A binder for SdhE, a bacterial FAD assembly factor, has to handle oil and charge together. The site in question mixes a tryptophan and several leucines with aspartates, glutamates and lysines, spread over helices and loops. Covering the greasy side chains is favorable, but stripping water from their charged neighbors is costly unless the binder offers them a partner.

The target sequence is: MDRAEYERLRWRCIRRGLLELDLTLTKFLDQEFDKLTEPEVEAFKKLAELEDWDFLGLIVGGKELSDPHEAAVLAKLRKC

The binder is an antibody Fv, and the starting design is: VH: QITLKESGPTLVKPTQTLTLTCTFSGFSLSTEWYKDSWIRQPPGKALEWLASISSRDSKSYNPSLKSRLTVTKDTSKNQVVLTMTNMDPVDTATYYCARLTVGGKMYWGQGTLVTVSS VL: DIQMTQSPSSLSTSVGDRVTITCRASQDILLFFAWYQQKPGKAPKLLIYDATSLQSGVASRFSGSGSGTDFTFTISSLQPEDVATYFCQQIRGETFTFGQGTKLEIK

In silico complex, binder last:
């Protein structure tokens, strides 16, 4: 992912207007994003397209995703 | 215990406006992420979603009914209110309120039957 | 608008039999999906949330599987008290969509 694409993704992620989600995504993008495999990056992009309610619900809830790349990304998000 | 209770008229004449109130109790005040919904079921038919309002005041409406629906909330009373204008006999149904919590669970009221007839 | 296609519309089988009901979503809804039981004159009762999670107080003979677009509800051994209408619900995004229901009867 080039720098411009990353900055657009980051902008969409950290300015959603739900504080808990914005803080979690900021921490994740700063600390974990560079460690993701390419399939995990695509999984994160898919999850980030969720509405705030659905995305926060995944992060704070106990839901288990069946896709292994989505599950791996979600596990990292929950630690942030 | 967690409870949801629908209240309002059980008989409405055609063209009148229906107002239903849902009262919530037993939910923790610290559980701030929820979406409250109104859903109806005509006798012997499938459930139909009408409207939702979130804990953040985000509102959504069934597109086919949007011009007739208004959903509002009063957090101080733990209430959500549905207003539906221009009632018709085809709107005869059981009306439910429900709360979706961030954990993915939906809690339902017992429902109230609203009959629309002359 | 996300449509839910539920099948079968009705099912008649015997006590002790395995029952399977399916729902398909017109779009990917991940696990934002639930199964309900409804008896005449009663509110829907949540059985399965998050596609596979059994609601507290629900018998272990009920189960759900699937994610994305294809979801399956199973009763491992049908009991007399399971006579009801069963339906699915998608809850992704701003709208909720319900399946048309499956009326389950005992022969």
């Amino acid at each position: 992912m080039d720098r411009a694409e990353y900055e657009r993704l980051r902008w969409r992620c950290i300015r959603r207007g739900l504080l808990e989600l914005d803080l979690t995504l900021t921490k994740f993008l700063d600390q974990e994003f560079d460690k993701l495999t390419e399939p995990e990056v695509e999984a994160f992009k898919k999850l980030a397209e969720l509405e705030d309610w659905d995305f926060l619900g995944l992060i704070v809830g106990g839901k288990e995703l069946s896709d292994p790349h989505e599950a791996a990304v979600l596990a990292k998000l929950r630690k942030c | 215990q967690i409870t949801l209770k629908e209240s309002g008229p059980t008989l409405v004449k055609p063209t009148q406006t229906l107002t239903l109130t849902c009262t919530f109790s037993g939910f923790s005040l610290s559980t701030e992420w929820y979406k409250d919904s109104w859903i109806r079921q005509p006798p012997g038919k499938a459930l139909e979603w009408l409207a939702s309002i979130s804990s953040r005041d985000s509102k959504s409406y069934n597109p086919s009914l949007k011009s007739r629906l208004t959903v509002t909330k009063d957090t101080s009373k733990n209430q959500v209110v549905l207003t539906m204008t221009n009632m018709d006999p085809v709107d005869t149904a059981t009306y439910y309120c429900a709360r979706l919590t961030v954990g993915g669970k939906m809690y339902w009221g017992q429902g109230t039957l609203v009959t629309v007839s002359s | 608008d996300i449509q839910m296609t539920q099948s079968p519309s009705s099912l008649s089988t015997s006590v002790g039999d395995r029952v399977t009901i399916t729902c398909r979503a017109s779009q990917d809804i991940l696990l934002f999906f639930a199964w309900y039981q409804q008896k005449p004159g009663k509110a829907p009762k949540l059985l399965i949330y998050d596609a596979t999670s059994l609601q507290s107080g629900v018998a272990s003979r009920f189960s759900g599987s699937g994610s994305g677009t294809d979801f399956t509800f199973t009763i491992s051994s049908l009991q007399p008290e399971d006579v009801a209408t069963y339906f699915c619900q998608q809850i992704r995004g701003e709208t909720f969509t319900f399946g048309q229901g499956t009326k389950l009867e005992i022969k």

Binder residues are labeled VH or VL and numbered sequentially along each chain, without an antibody numbering scheme. Each mutant is built on the best design so far, called the parent, and compared with it. All the structures and outcomes here are computed, so treat them as plausible predictions that no experiment has checked.

If VL I91->N is applied to the starting design, binding is predicted to stay flat. This swap in CDR-L3 trades a branched hydrocarbon for a polar amide of similar size. Neither the starting design nor the mutant can be placed reliably on the target, so there are no contacts to compare. The starting design remains the parent.

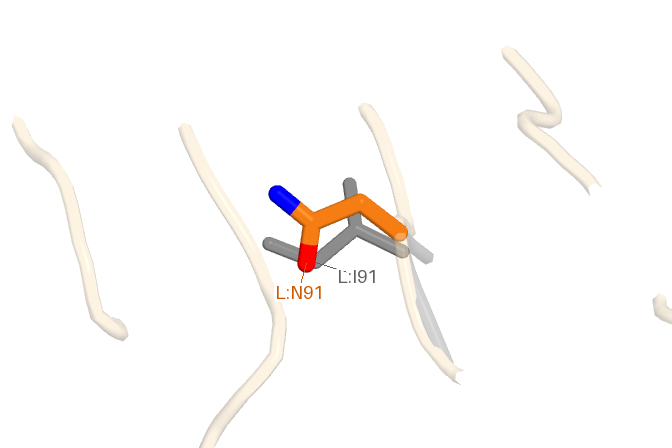
VL I91->N, with the old side chain in gray and the new one in orange; target residues, blue in these close-ups, are too distant to appear here. Dashes in these pictures mark polar contacts in a single prediction; a bond that most other predictions lack is treated as absent in the text.

Predicted binding after VL L30->I/D50->A is weaker. The first swap moves a branch point closer to the backbone in CDR-L1, and the second removes a negative charge from CDR-L2. With the docking uncertain and both changes made together, neither can be singled out, and neither is kept.

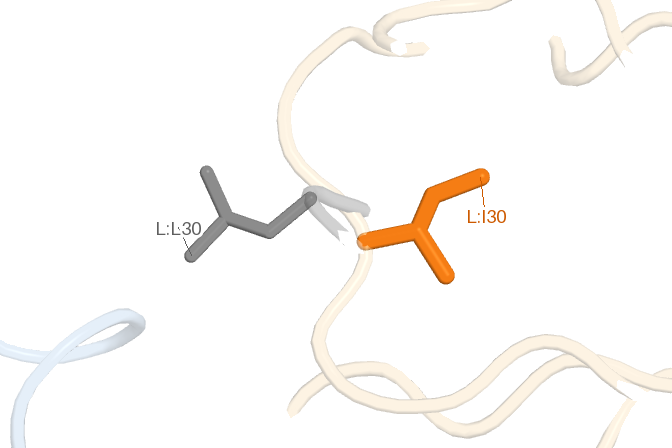
VL L30->I, with the parent overlaid on the mutant's pose and no target residue near enough to draw.

When VL G93->K/E94->N is introduced, modelled binding is weakened. This stretch of CDR-L3 gains a positive charge and loses a negative one. It also gives up a glycine, which can adopt backbone angles that other residues find difficult. Either charge or loop shape could matter, but there is no trustworthy complex to decide between them.

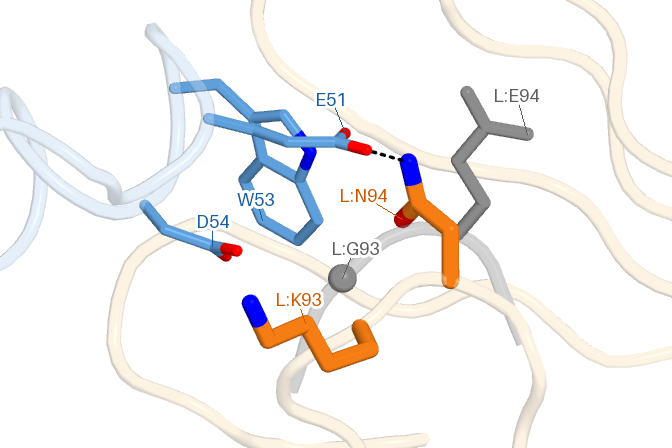
VL G93->K/E94->N, shown with target E51, W53 and D54.

VH R56->S sends predicted binding down from the parent's level. A long, positively charged arginine in CDR-H2 becomes a short, neutral serine. That sacrifices reach and hydrogen bonding capacity, although neither version settles on the target clearly enough to reveal a lost partner. The arginine stays.

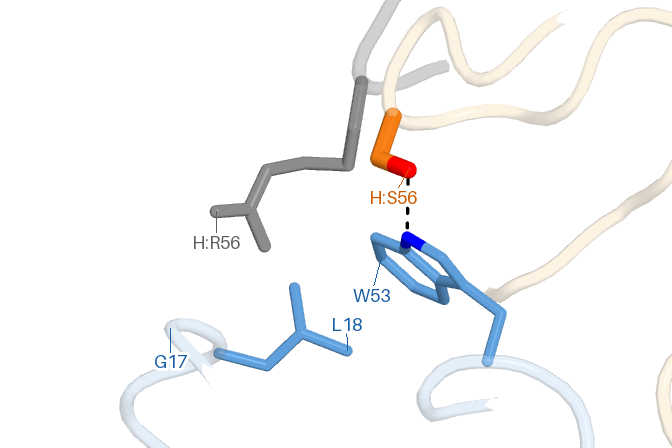
VH R56->S, shown with target G17, L18 and W53.

If VH Y34->V/VL G93->Y is applied, binding is expected to go down. CDR-H1 loses an aromatic ring, while CDR-L3 gains one where it had no side chain. Both mutants that replace VL G93 have now fared worse, which may point to a need for glycine, but each carries another swap and neither has a dependable pose.

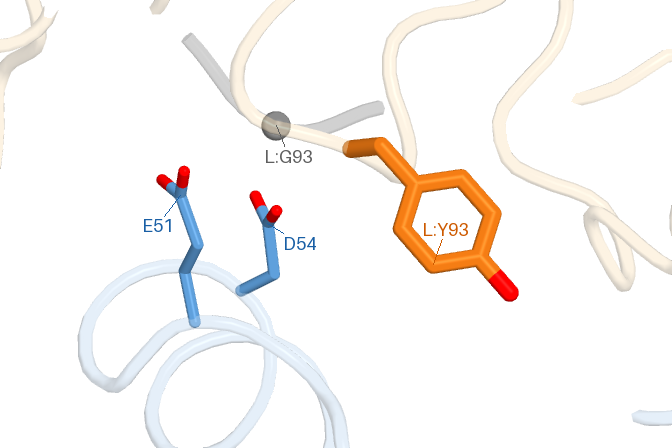
The VL G93->Y swap, shown with target E51 and D54.

Computed binding after VL D50->K/R92->L is weaker. The charge in CDR-L2 flips from negative to positive, and a positive residue in CDR-L3 turns hydrophobic. These are substantial chemical changes, but the binder's placement remains unresolved and their effects cannot be separated.

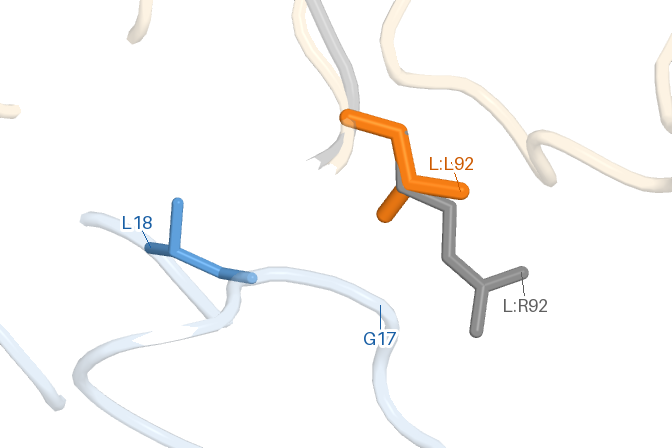
VL R92->L with target G17 and L18, the parent overlaid on the mutant's pose.

When VH R56->F/VL G93->K goes into the parent, predicted binding is weakened. Phenylalanine puts an uncharged ring in CDR-H2, and lysine again replaces the CDR-L3 glycine. The result fits the earlier losses at these positions, though without reliable contacts it adds no explanation for them.

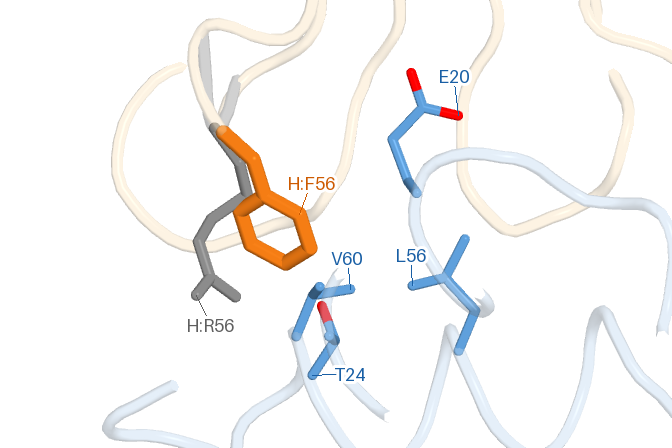
VH R56->F with target E20, T24, L56 and V60, the parent overlaid on the mutant's pose.

With VH G103->R/VL F32->Y, modelled binding is down relative to the parent. A flexible glycine in CDR-H3 becomes a bulky cation, and a ring in CDR-L1 acquires a hydroxyl. No well-defined complex emerges to show which change is responsible. The parent is still the starting design.

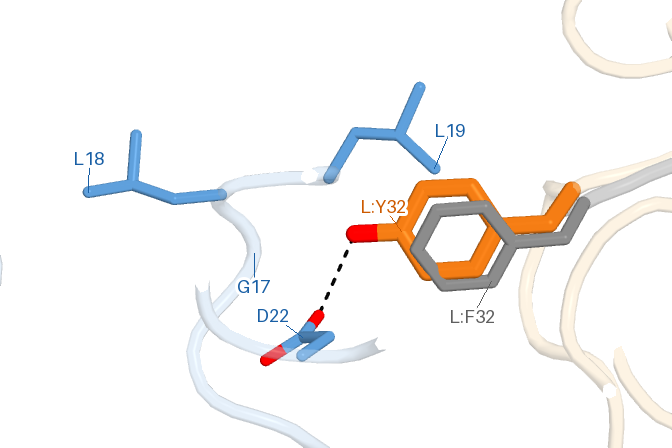
VL F32->Y with target G17, L18, L19 and D22, the parent overlaid on the mutant's pose.

If VL R92->Y is applied, binding is predicted to fall. This swap stands alone, so the loss belongs to this CDR-L3 position. The docking is still uncertain, but one reasonable inference is that a flexible, positive side chain suits the spot better than a neutral aromatic ring.

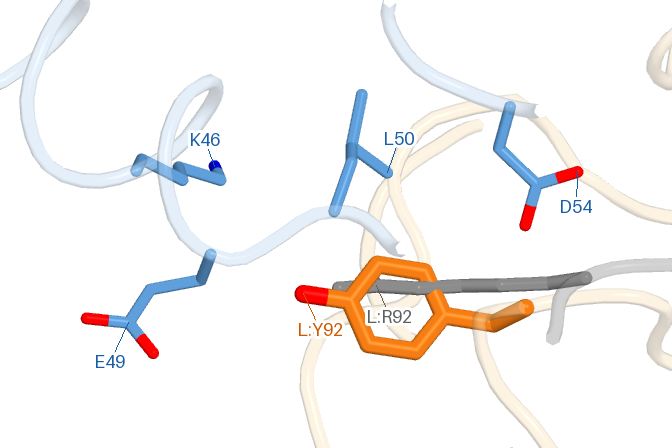
VL R92->Y, shown with target K46, E49, L50 and D54.

Predicted binding after VL R92->K is stronger. The binder now takes up a well-defined position, with VL K92 just brushing target L50 and D54. Lysine keeps the positive charge but replaces arginine's broad guanidinium group with a compact amine, which may fit more easily beside this acidic part of the target. No salt bridge appears at this position, however, and such light contact does not fully explain the gain. This mutant becomes the parent.

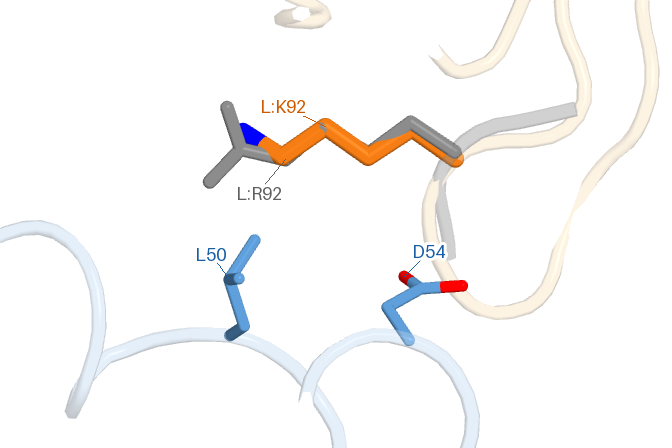
VL R92->K, shown with target L50 and D54.

When VL K92->P is introduced into the new parent, computed binding is weakened. The lysine grazes target L50 and D54, whereas the proline mutant has no reliable placement at all. Proline removes the charge and constrains the backbone, and either effect could unsettle CDR-L3. Lysine is retained.

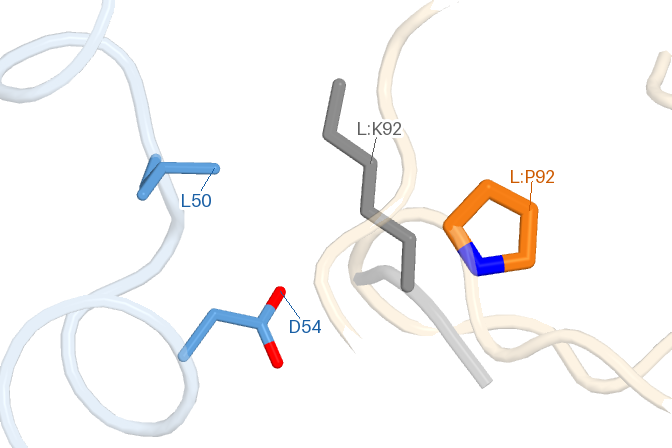
VL K92->P with target L50 and D54, the mutant overlaid on the parent's pose.

VH V102->H leaves predicted binding about level with the parent. In CDR-H3, the valine rests against target W53, while the histidine finds no consistent partner. Elsewhere, VL L31 loses its contact with target K63. These losses do not explain the flat outcome, which is a reminder that a visible contact need not be an essential one. The parent keeps its valine.

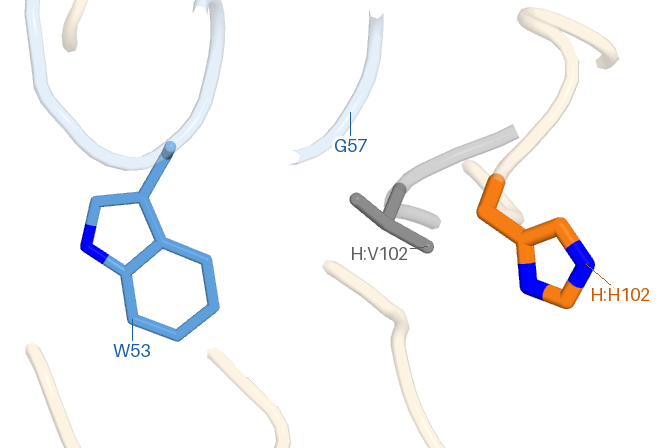
VH V102->H, shown with target W53 and G57.

If VL L31->I is applied, binding is expected to drop. This CDR-L1 leucine nestles against target L58, K63 and L65, and with isoleucine the pose becomes uncertain. The two side chains have the same atoms and similar greasiness, so shape is the likely issue. Isoleucine branches right beside the backbone, where it may crowd the loop or fill the space less well. Leucine stays.

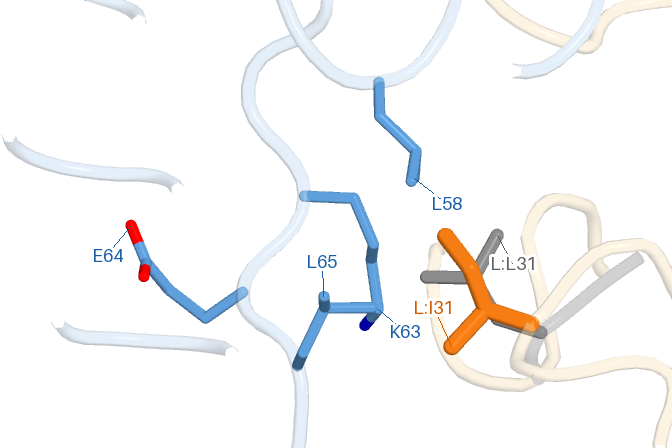
VL L31->I, shown with target L58, K63, E64 and L65.

Modelled binding after VH T101->K is much stronger. Little changes at the CDR-H3 position itself, since threonine and lysine both make only glancing contact with target W53. The visible difference is in CDR-H1, where VH W33 now lies against target D52. The lysine may help indirectly by adjusting how the loops sit, or its charge may complement the acidic residues around target W53. Both readings are inferences. The swap is carried forward alongside VL K92.

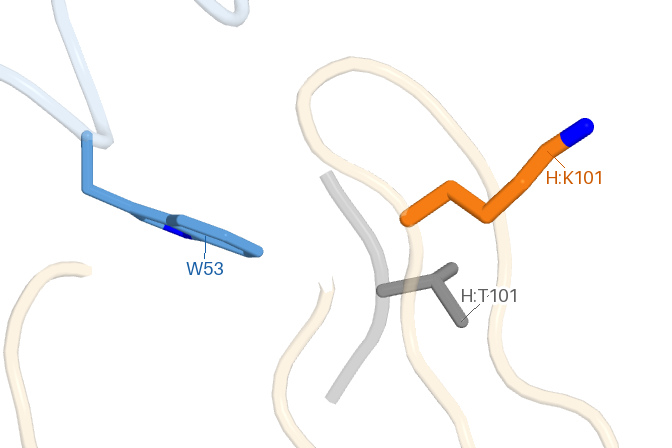
VH T101->K, shown with target W53.

When VH V102->T/VL D28->G is introduced, predicted binding is sharply weakened. In the parent, VH V102 presses against target W53 and L56, and VL D28 in CDR-L1 forms a salt bridge with target K46. Threonine brings a hydroxyl to the greasy contact, glycine deletes the charged partner, and the mutant no longer docks convincingly. The earlier tolerance of histidine at VH 102 makes the lost aspartate a tempting suspect, but that was a different swap in a different parent. Neither change is kept.

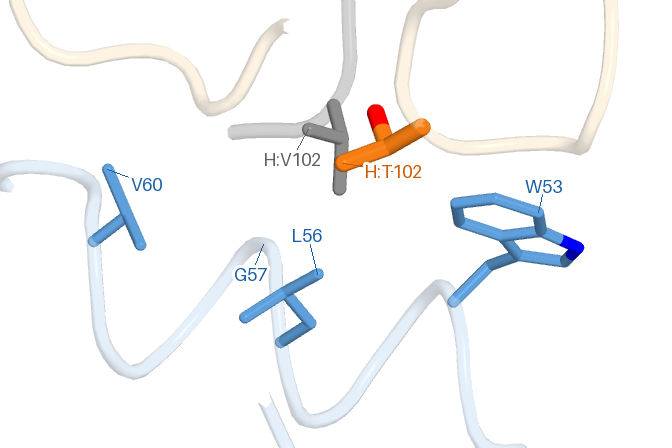
The VH V102->T swap, shown with target W53, L56, G57 and V60.

With VL F32->Y on its own, computed binding is far below the parent's. The CDR-L1 phenylalanine sits against target D54 and L58, and adding a single hydroxyl leaves the complex poorly defined. The ring probably occupies a snug space, where the extra oxygen either clashes or is cut off from water without a good hydrogen bond in return. This agrees with the earlier paired mutant containing the same swap, and phenylalanine stays.

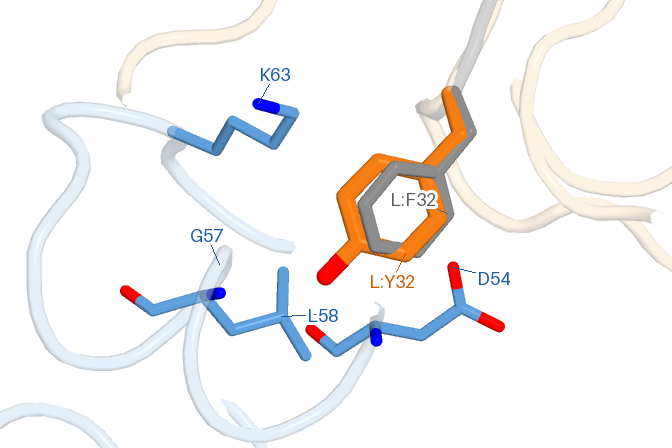
VL F32->Y with target D54, G57, L58 and K63, the mutant overlaid on the parent's pose.

If VH L100->S/VL I91->H is applied, binding is predicted to go up. Both positions actually touch the target less. In CDR-H3, leucine leans on target W53, while serine only skims it. In CDR-L3, isoleucine lightly touches target W53 and D54, while histidine keeps just the faint contact with D54. Meanwhile, VL F32 gains contact with target L50. The pair may let the binder settle into a better fit around that phenylalanine, though neither swap can claim the credit alone. Both join the parent.

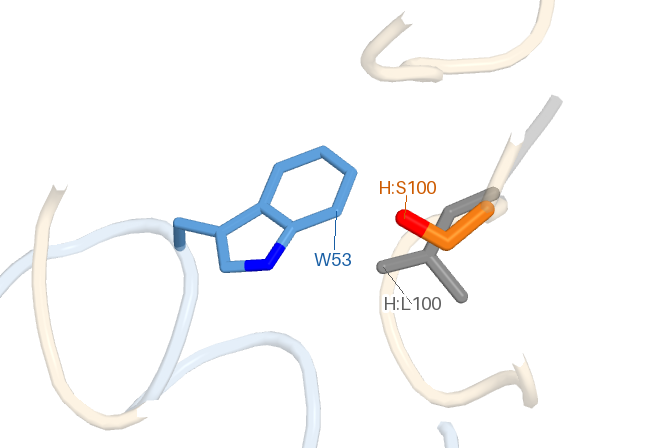
The VH L100->S swap, shown with target W53.

Predicted binding after VL D50->L is much weaker. The CDR-L2 aspartate both lies against target K63 and forms a salt bridge with it. Leucine, which is roughly similar in shape, preserves the packing but cannot pair with the charge. That makes the salt bridge the likely source of the difference. The earlier mutants with alanine or lysine here also fared worse, although each included another swap. Aspartate is retained.

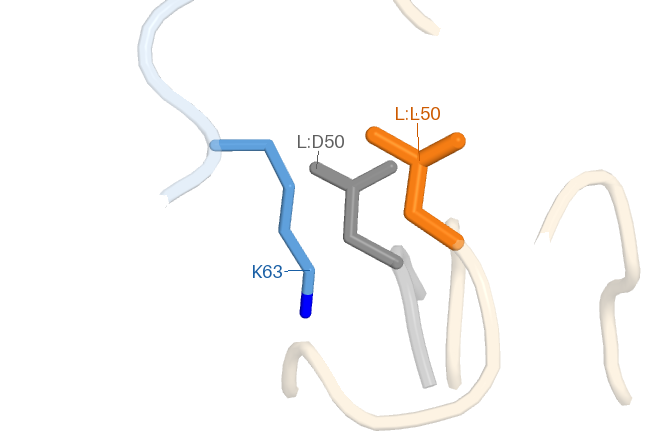
VL D50->L, shown with target K63.

The best design of the series therefore carries VH L100->S/T101->K and VL I91->H/R92->K. It is predicted to bind far better than the starting design, and its modelled interface is well defined.

Its sequence is: VH: QITLKESGPTLVKPTQTLTLTCTFSGFSLSTEWYKDSWIRQPPGKALEWLASISSRDSKSYNPSLKSRLTVTKDTSKNQVVLTMTNMDPVDTATYYCARSKVGGKMYWGQGTLVTVSS VL: DIQMTQSPSSLSTSVGDRVTITCRASQDILLFFAWYQQKPGKAPKLLIYDATSLQSGVASRFSGSGSGTDFTFTISSLQPEDVATYFCQQHKGETFTFGQGTKLEIK

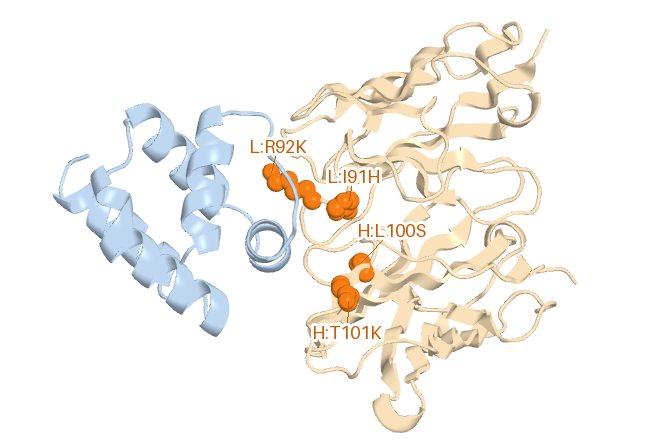
The whole final complex, with the target in pale blue, the binder in pale orange and the side chains that differ from the start as orange spheres.

For this target, the predictions favor closely fitted hydrophobic contacts flanked by matched charges. On the VH side, W33 covers target L18, D52, W53 and L56. VH K35 also lies against target W53, and VH V102 meets target W53 and L56. VH W33 and K35 are never varied, so their roles rest on the structure alone, while VH 102 tolerates histidine in one parent.

On the VL side, the favored residues are a leucine at 31, against target K63 and L65, and a phenylalanine at 32, against target L50, D54 and L58, with VL L30 also covering target L50. Acidic side chains answer the target's lysines: VL D50 pairs with target K63, and VL D28 with target K46, the former having the cleaner evidence. Hydrogen bonds link the VL G93 backbone to target D54 and framework residue VL S67 to target S66. VL E94 sits near the like-charged target E51, a possible strain that no mutant tests in isolation.

Positions that hardly touch the target matter too. The predictions favor lysine at both VL 92 and VH 101, and serine at VH 100 together with histidine at VL 91. They argue against tyrosine or proline at VL 92, against removing the charge at VL 50, and against two swaps that look harmless on paper: isoleucine at VL 31 and tyrosine at VL 32.